Designing a minibinder against the flagellar protein FlbD

The most distinctive residue of this site is an arginine on a target helix, which the starting binder meets with nonpolar packing, hydrogen bonding and a salt bridge all at once. The target is FlbD, a flagellar protein from Planctomycetota, and the binder is an 86-residue minibinder. Every structure and outcome here is a computed prediction, not a laboratory measurement.

The target sequence: MIKLTRLNGDVIVVNANLIQFVEQRPDTYVTLTTEDRFIVKESAEEVVKRTMAYQRALRLLSVAG

The starting binder: SRSERLASIIDRLSDLFEEIMVKYLKEARKEMGASELASKFLKIANKMIDKGAEKTLESGDESLIEEYAKEFDKIMKEELEKAKAQ

Modelled complex:
């Protein structure tokens, strides 16, 4: 799960595994495989960084387990 | 310590791949405005990190980490060029 910030400042928690598209126009649009779509303040680069951090954590838990 | 080696390899690949993806996403934003490259990059990175970690651990040859990073850089560049051609 990653935290993102809607344009109104609300924090949403997104399952990074469900992210289908990340587009910038100029705001960042995140579309999930469920077809849900969010406009967020974070750049596409920041979405990538947070997704990488999440997946890295999952991998490291798998190694420890 | 096999699990410690694997974790170290995963950390190093993840750091390198993230840096590469961010580099090319910044370039894509300058060149194109809207693009769907971030999700594509993440899918490719996910597969290559898993494979690179497995192969590096099996071989005991940590120079493979940088070989995988070089290949990833090449693939990200190719994906950017494909997107620019559309």
């Amino acid at each position: 799960m990653i935290k993102l910030t809607r344009l109104n400042g609300d924090v949403i928690v997104v399952n990074a595994n469900l992210i289908q598209f990340v587009e910038q126009r100029p705001d960042t649009y995140v579309t999930l495989t469920t077809e849900d779509r969010f406009i967020v303040k974070e750049s596409a680069e920041e979405v990538v960084k947070r997704t990488m951090a999440y997946q890295r954590a999952l991998r490291l838990l798998s190694v420890a387990g | 310590s096999r699990s410690e080696r694997l974790a170290s390899i995963i950390d190093r690949l993840s750091d390198l791949f993230e840096e590469i993806m961010v580099k090319y996403l910044k370039e894509a934003r300058k060149e194109m405005g809207a693009s769907e490259l971030a999700s594509k990059f993440l899918k490719i990175a996910n597969k290559m990190i898993d494979k690179g970690a497995e192969k590096t651990l099996e071989s005991g040859d940590e120079s493979l980490i940088e070989e995988y990073a070089k290949e990833f850089d090449k693939i990200m560049k190719e994906e950017l060029e494909k997107a620019k051609a559309q």

That arginine is Arg59, on a helical face of the target running from Ala44 to Val63. The binder's first helix lies along this face. The loop that follows meets a target strand, Gln20 to Gln24, and the second helix runs from there back toward Arg59. Each round edits the reference, meaning the best design so far.

The first change to the binder is Glu36→Asp, and the predicted outcome for binding is an improvement. In the loop, the glutamate rests against target Phe21 but sits near the like charge of Glu23. The shorter aspartate only grazes target Val22 and Glu23, while binder Ser35 gains a backbone-to-backbone hydrogen bond with target Gln24 and binder Ser39 takes over the Phe21 contact. Reduced repulsion probably lets the loop settle against the strand. Asp36 is carried forward.

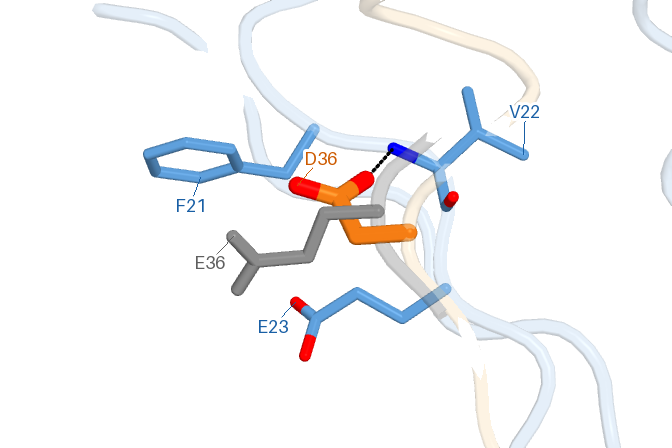
Glu36→Asp, with the old side chain in gray, the new one in orange, and target Phe21, Val22 and Glu23 in blue. The close-ups each come from a single predicted structure, whose polar contacts are dashed; the description keeps to bonds found in a majority of the models.

With Ile10→Gln, the binder's modelled hold on the target loosens. This first-helix isoleucine lies against target Arg59 and Leu60, and glutamine keeps only Arg59. Other losses include the nearby contact of binder Leu6 with target Val63. A polar amide seems a poor partner for this greasy end of the target helix.

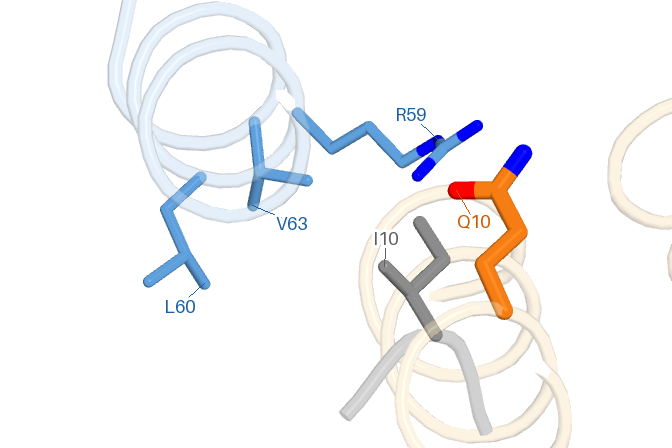
Ile10→Gln beside target Arg59, Leu60 and Val63.

Next comes Met21→Phe, and the result is predicted to be a far looser binder than the reference. Both side chains reach from the first helix to target Val48 and Met52, but with the ring present, binder Leu42 loses those same residues and the loop loses its bond to target Gln24. The rigid ring likely crowds a patch that flexible methionine can share.

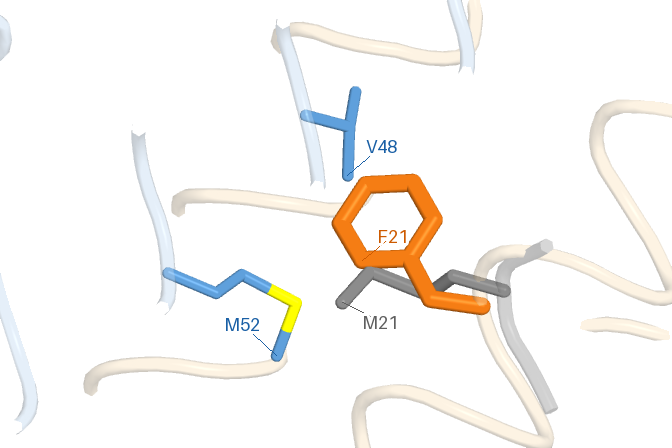
Met21→Phe with target Val48 and Met52.

The Ala38→Gly edit seems to hurt predicted binding badly. Near the start of the second helix, the alanine methyl sits on target Val22, whereas glycine only brushes Val22 and Val48. The loop's bond to target Gln24 goes, as does binder Glu18's contact with target Met52. Removing the methyl plausibly costs both packing and helix stability.

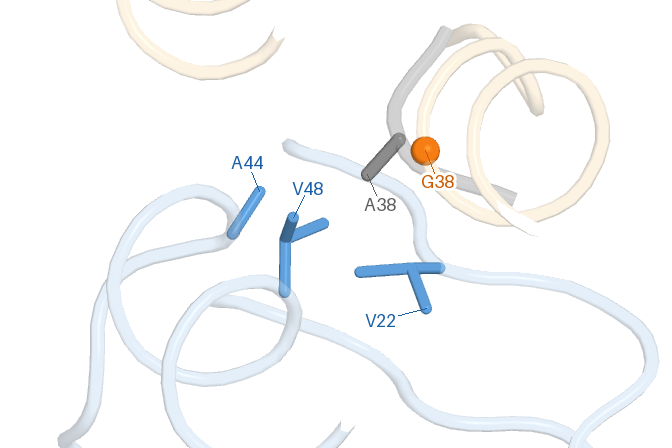
Ala38→Gly near target Val22, Ala44 and Val48.

The Ser39→Met variant is expected to bind less tightly than the reference. From the second helix, serine touches target Phe21; methionine trades that for Ile19, Gln20 and Val22, and binder Asn46 gains a hydrogen bond to target Gln55. Yet the backbone bond to Gln24 disappears, suggesting that the added bulk disturbs the loop's seat on the strand.

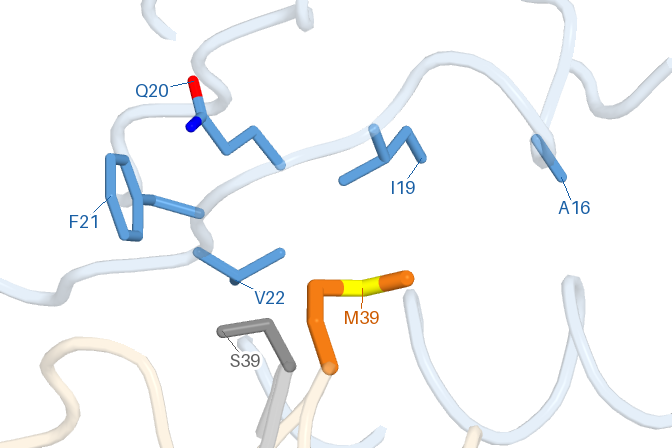
Ser39→Met with target Ile19, Gln20, Phe21 and Val22.

The binder next receives Leu25→Pro, and the computed outcome is a steep decline. Leucine lies against target Glu45 and Val48, but the proline variant cannot be placed reliably on the target, so there are no new contacts to read. Proline lacks the amide hydrogen a helix relies on, and probably distorts the first helix as well as removing the packing.

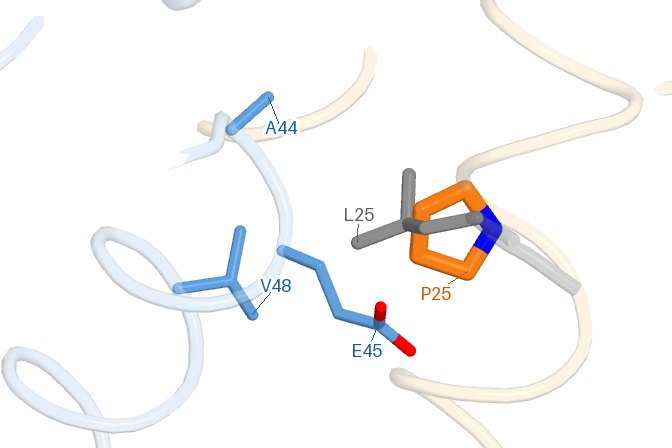
Leu25→Pro near target Ala44, Glu45 and Val48.

With Asn46→Leu, the predicted hold is essentially unchanged. This second-helix asparagine hydrogen-bonds to target Arg59. Leucine leans on target Gln55 instead, and binder Ile49 also loses touch with Arg59. New packing may offset what is lost, and the reference keeps Asn46.

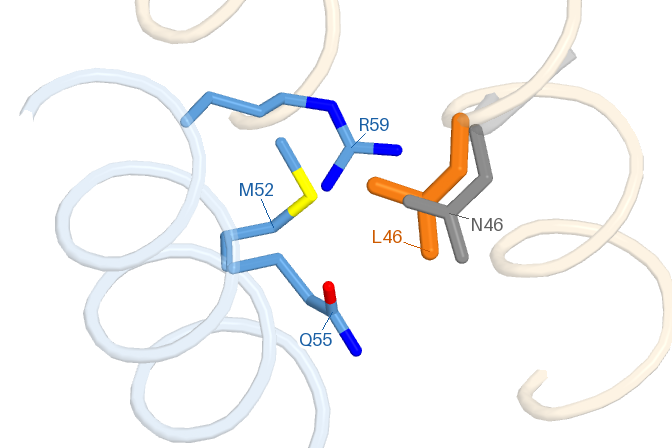
Asn46→Leu with target Met52, Gln55 and Arg59.

This round tests Asp11→Asn, which gives a binder modelled as tighter than the reference. On the first helix, aspartate lies against target Arg56 and forms a salt bridge with it, while asparagine makes a hydrogen bond instead. The contacts alone don't explain the gain, though binder Asp15 already pairs with Arg56, and another carboxylate so close may be unfavorable. Asn11 joins Asp36 in the reference.

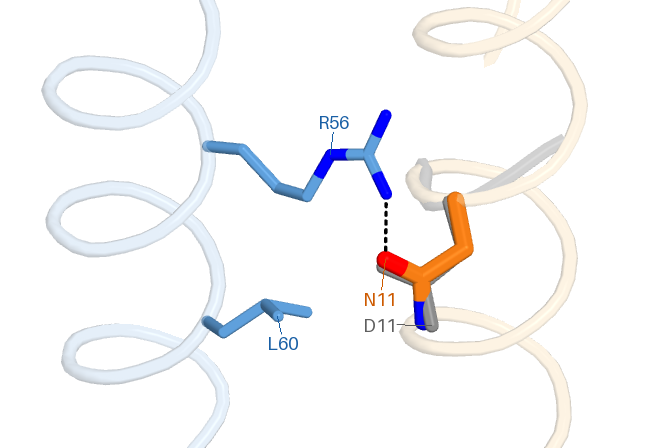
Asp11→Asn beside target Arg56 and Leu60.

The Leu37→Ala edit appears to do great harm to predicted binding. This second-helix leucine only skims target Val22, and alanine makes no consistent target contact. Binder Ser39 loses target Phe21, while binder Ser14 and Arg29 pick up target Arg56 and Gln24, respectively. Such shifts hardly account for the size of the drop; perhaps Leu37 supports the binder's own fold beside the loop.

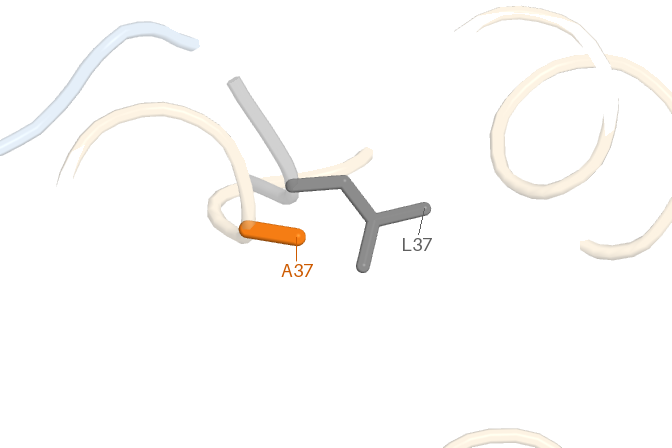
Leu37→Ala, with no target residue near enough to be drawn.

The Glu18→Gly variant is computed to bind far less tightly than the reference. Glutamate stretches across target Lys49 and Met52, so even this charged residue contributes packing. Glycine scarcely reaches Met52, and binder Asn11 loses its bond to target Arg56. A glycine in the middle of the first helix probably weakens the helix too.

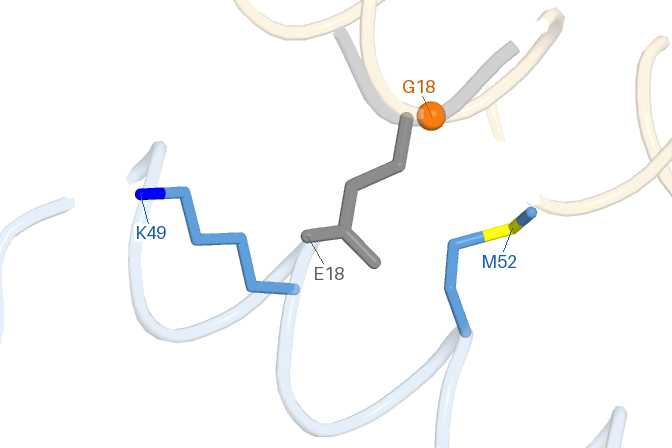
Glu18→Gly with target Lys49 and Met52.

The next change is Ala38→Pro, and predicted binding declines. Proline keeps alanine's contact with target Val22 and adds Gln24 and Ala44, while a backbone hydrogen bond between binder Lys26 and target Glu45 is lost. The ring may strain the local geometry, though its retained packing could be why it costs less than glycine did.

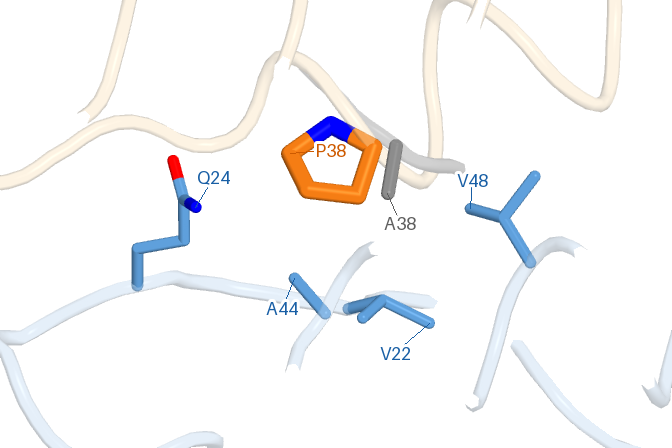
Ala38→Pro among target Val22, Gln24, Ala44 and Val48.

With Ser35→Gly, the modelled grip stays about the same. This loop position loses its backbone bond to target Gln24 and is left in faint contact with Val22, Glu23 and Gln24. That bond therefore seems dispensable here, and its loss alone is unlikely to explain the earlier declines. The edit is not kept.

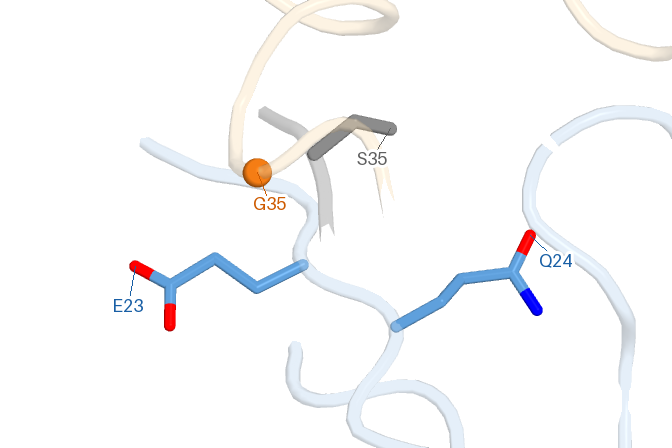
Ser35→Gly beside target Glu23 and Gln24.

Now the edit is Ala7→Gln, and the resulting binder is predicted to be about as tight as the reference. Early in the first helix, alanine hardly reaches target Leu60 and Val63, whereas glutamine rests on both. Covering nonpolar surface with a polar side chain may bring little net benefit, and Ala7 stays.

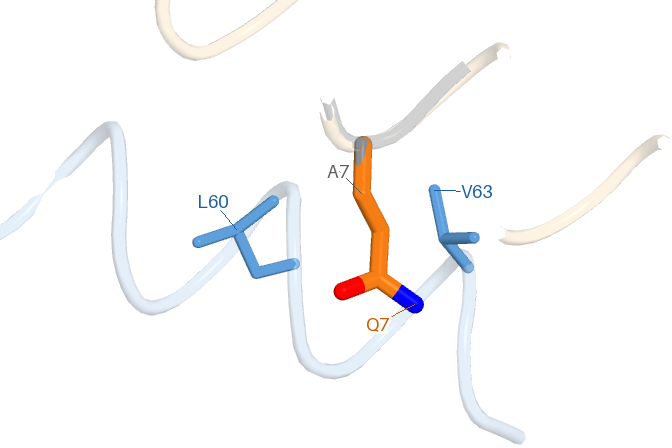
Ala7→Gln with target Leu60 and Val63.

The Ser35→Asp edit seems to help predicted binding. Aspartate keeps serine's backbone bond to target Gln24, and binder Ser39 gains a hydrogen bond to the backbone of target Val22, although binder Lys26 loses its backbone bond to target Glu45. Since glycine here was neutral and aspartate adds no target contact of its own, the benefit may be indirect, through a loop shape that fits the strand better. Asp35 is carried forward.

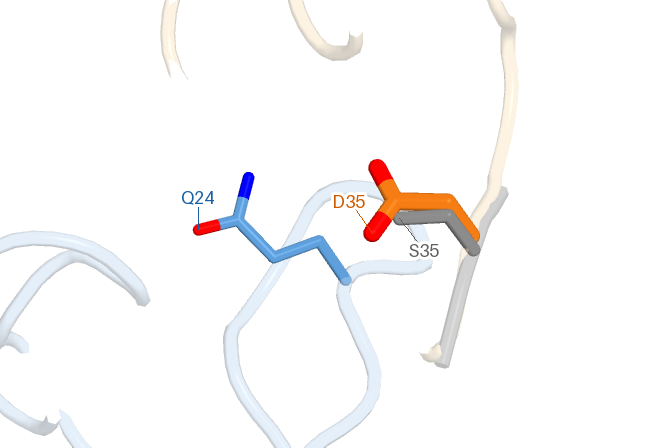
Ser35→Asp beside target Gln24.

The Lys26→Arg variant is expected to bind about as tightly as the reference. Either side chain reaches from the first helix to lie against target Glu45, and arginine also brings its positive charge near target Lys49. The swap offers no evident new attraction, and Lys26 stays.

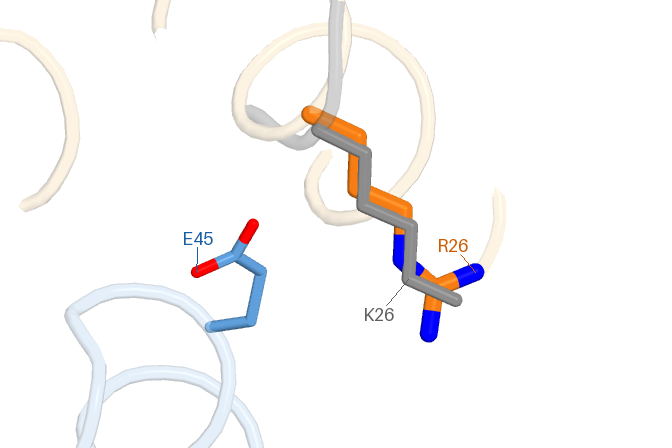
Lys26→Arg with target Glu45.

The binder is then given Ala38→Lys, and the predicted outcome is a large decline. Where alanine sat on target Val22, lysine touches target Leu60 and hydrogen-bonds to the backbone of Val63, at the other end of the site, because the binder has adopted a different pose. Presumably the original arrangement has no room for a long, charged side chain. Ala38 stays.

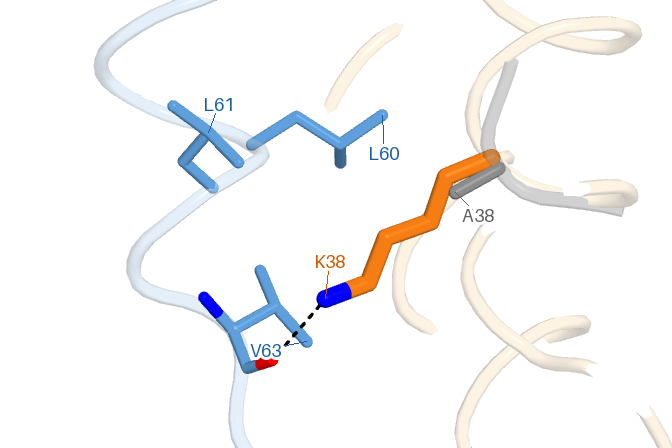
Ala38→Lys, with the old binder overlaid on the new pose, near target Leu60, Leu61 and Val63.

The best design combines Asp11→Asn, Ser35→Asp and Glu36→Asp. It is predicted to bind far better than the start, and its interface is modelled with confidence.

Its sequence: SRSERLASIINRLSDLFEEIMVKYLKEARKEMGADDLASKFLKIANKMIDKGAEKTLESGDESLIEEYAKEFDKIMKEELEKAKAQ

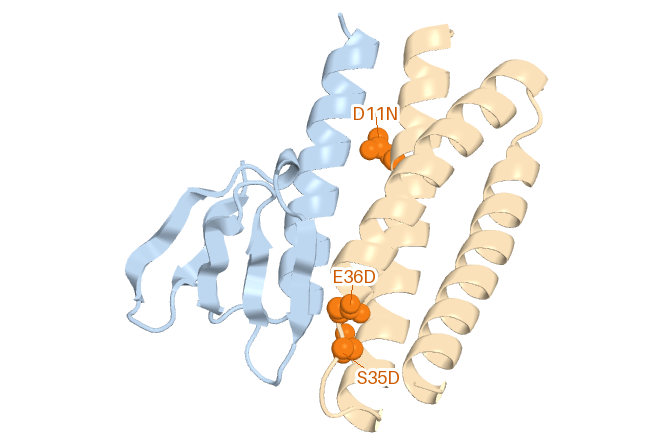
The final complex, with the target in pale blue, the binder in pale orange, and side chains that differ from the start as orange spheres.

For this target, the predictions favor a nonpolar center, with binder Met21, Leu25 and Leu42 sharing the patch around target Val48 and Met52, and the long side chain of binder Glu18 alongside. Farther along, they favor hydrophobic Ile10 on the binder against target Arg59 and Leu60. Target Arg56 is better served by neutral Asn11 beside the binder's Asp15 than by paired aspartates. Target Arg59 keeps a salt bridge to binder Asp50 and hydrogen bonding to binder Asn46, though the former is untested and the latter can give way to leucine.

At the target strand, the predictions favor aspartates at binder positions 35 and 36, alanine at 38 against target Val22, and a small serine at 39 that can reach the strand's backbone. Binder Leu37 is worth keeping despite its slight contact. They argue against glycine or proline at the helical contact positions where these were tried, a polar amide at 10, an aromatic ring at 21, and long side chains at 38 or 39.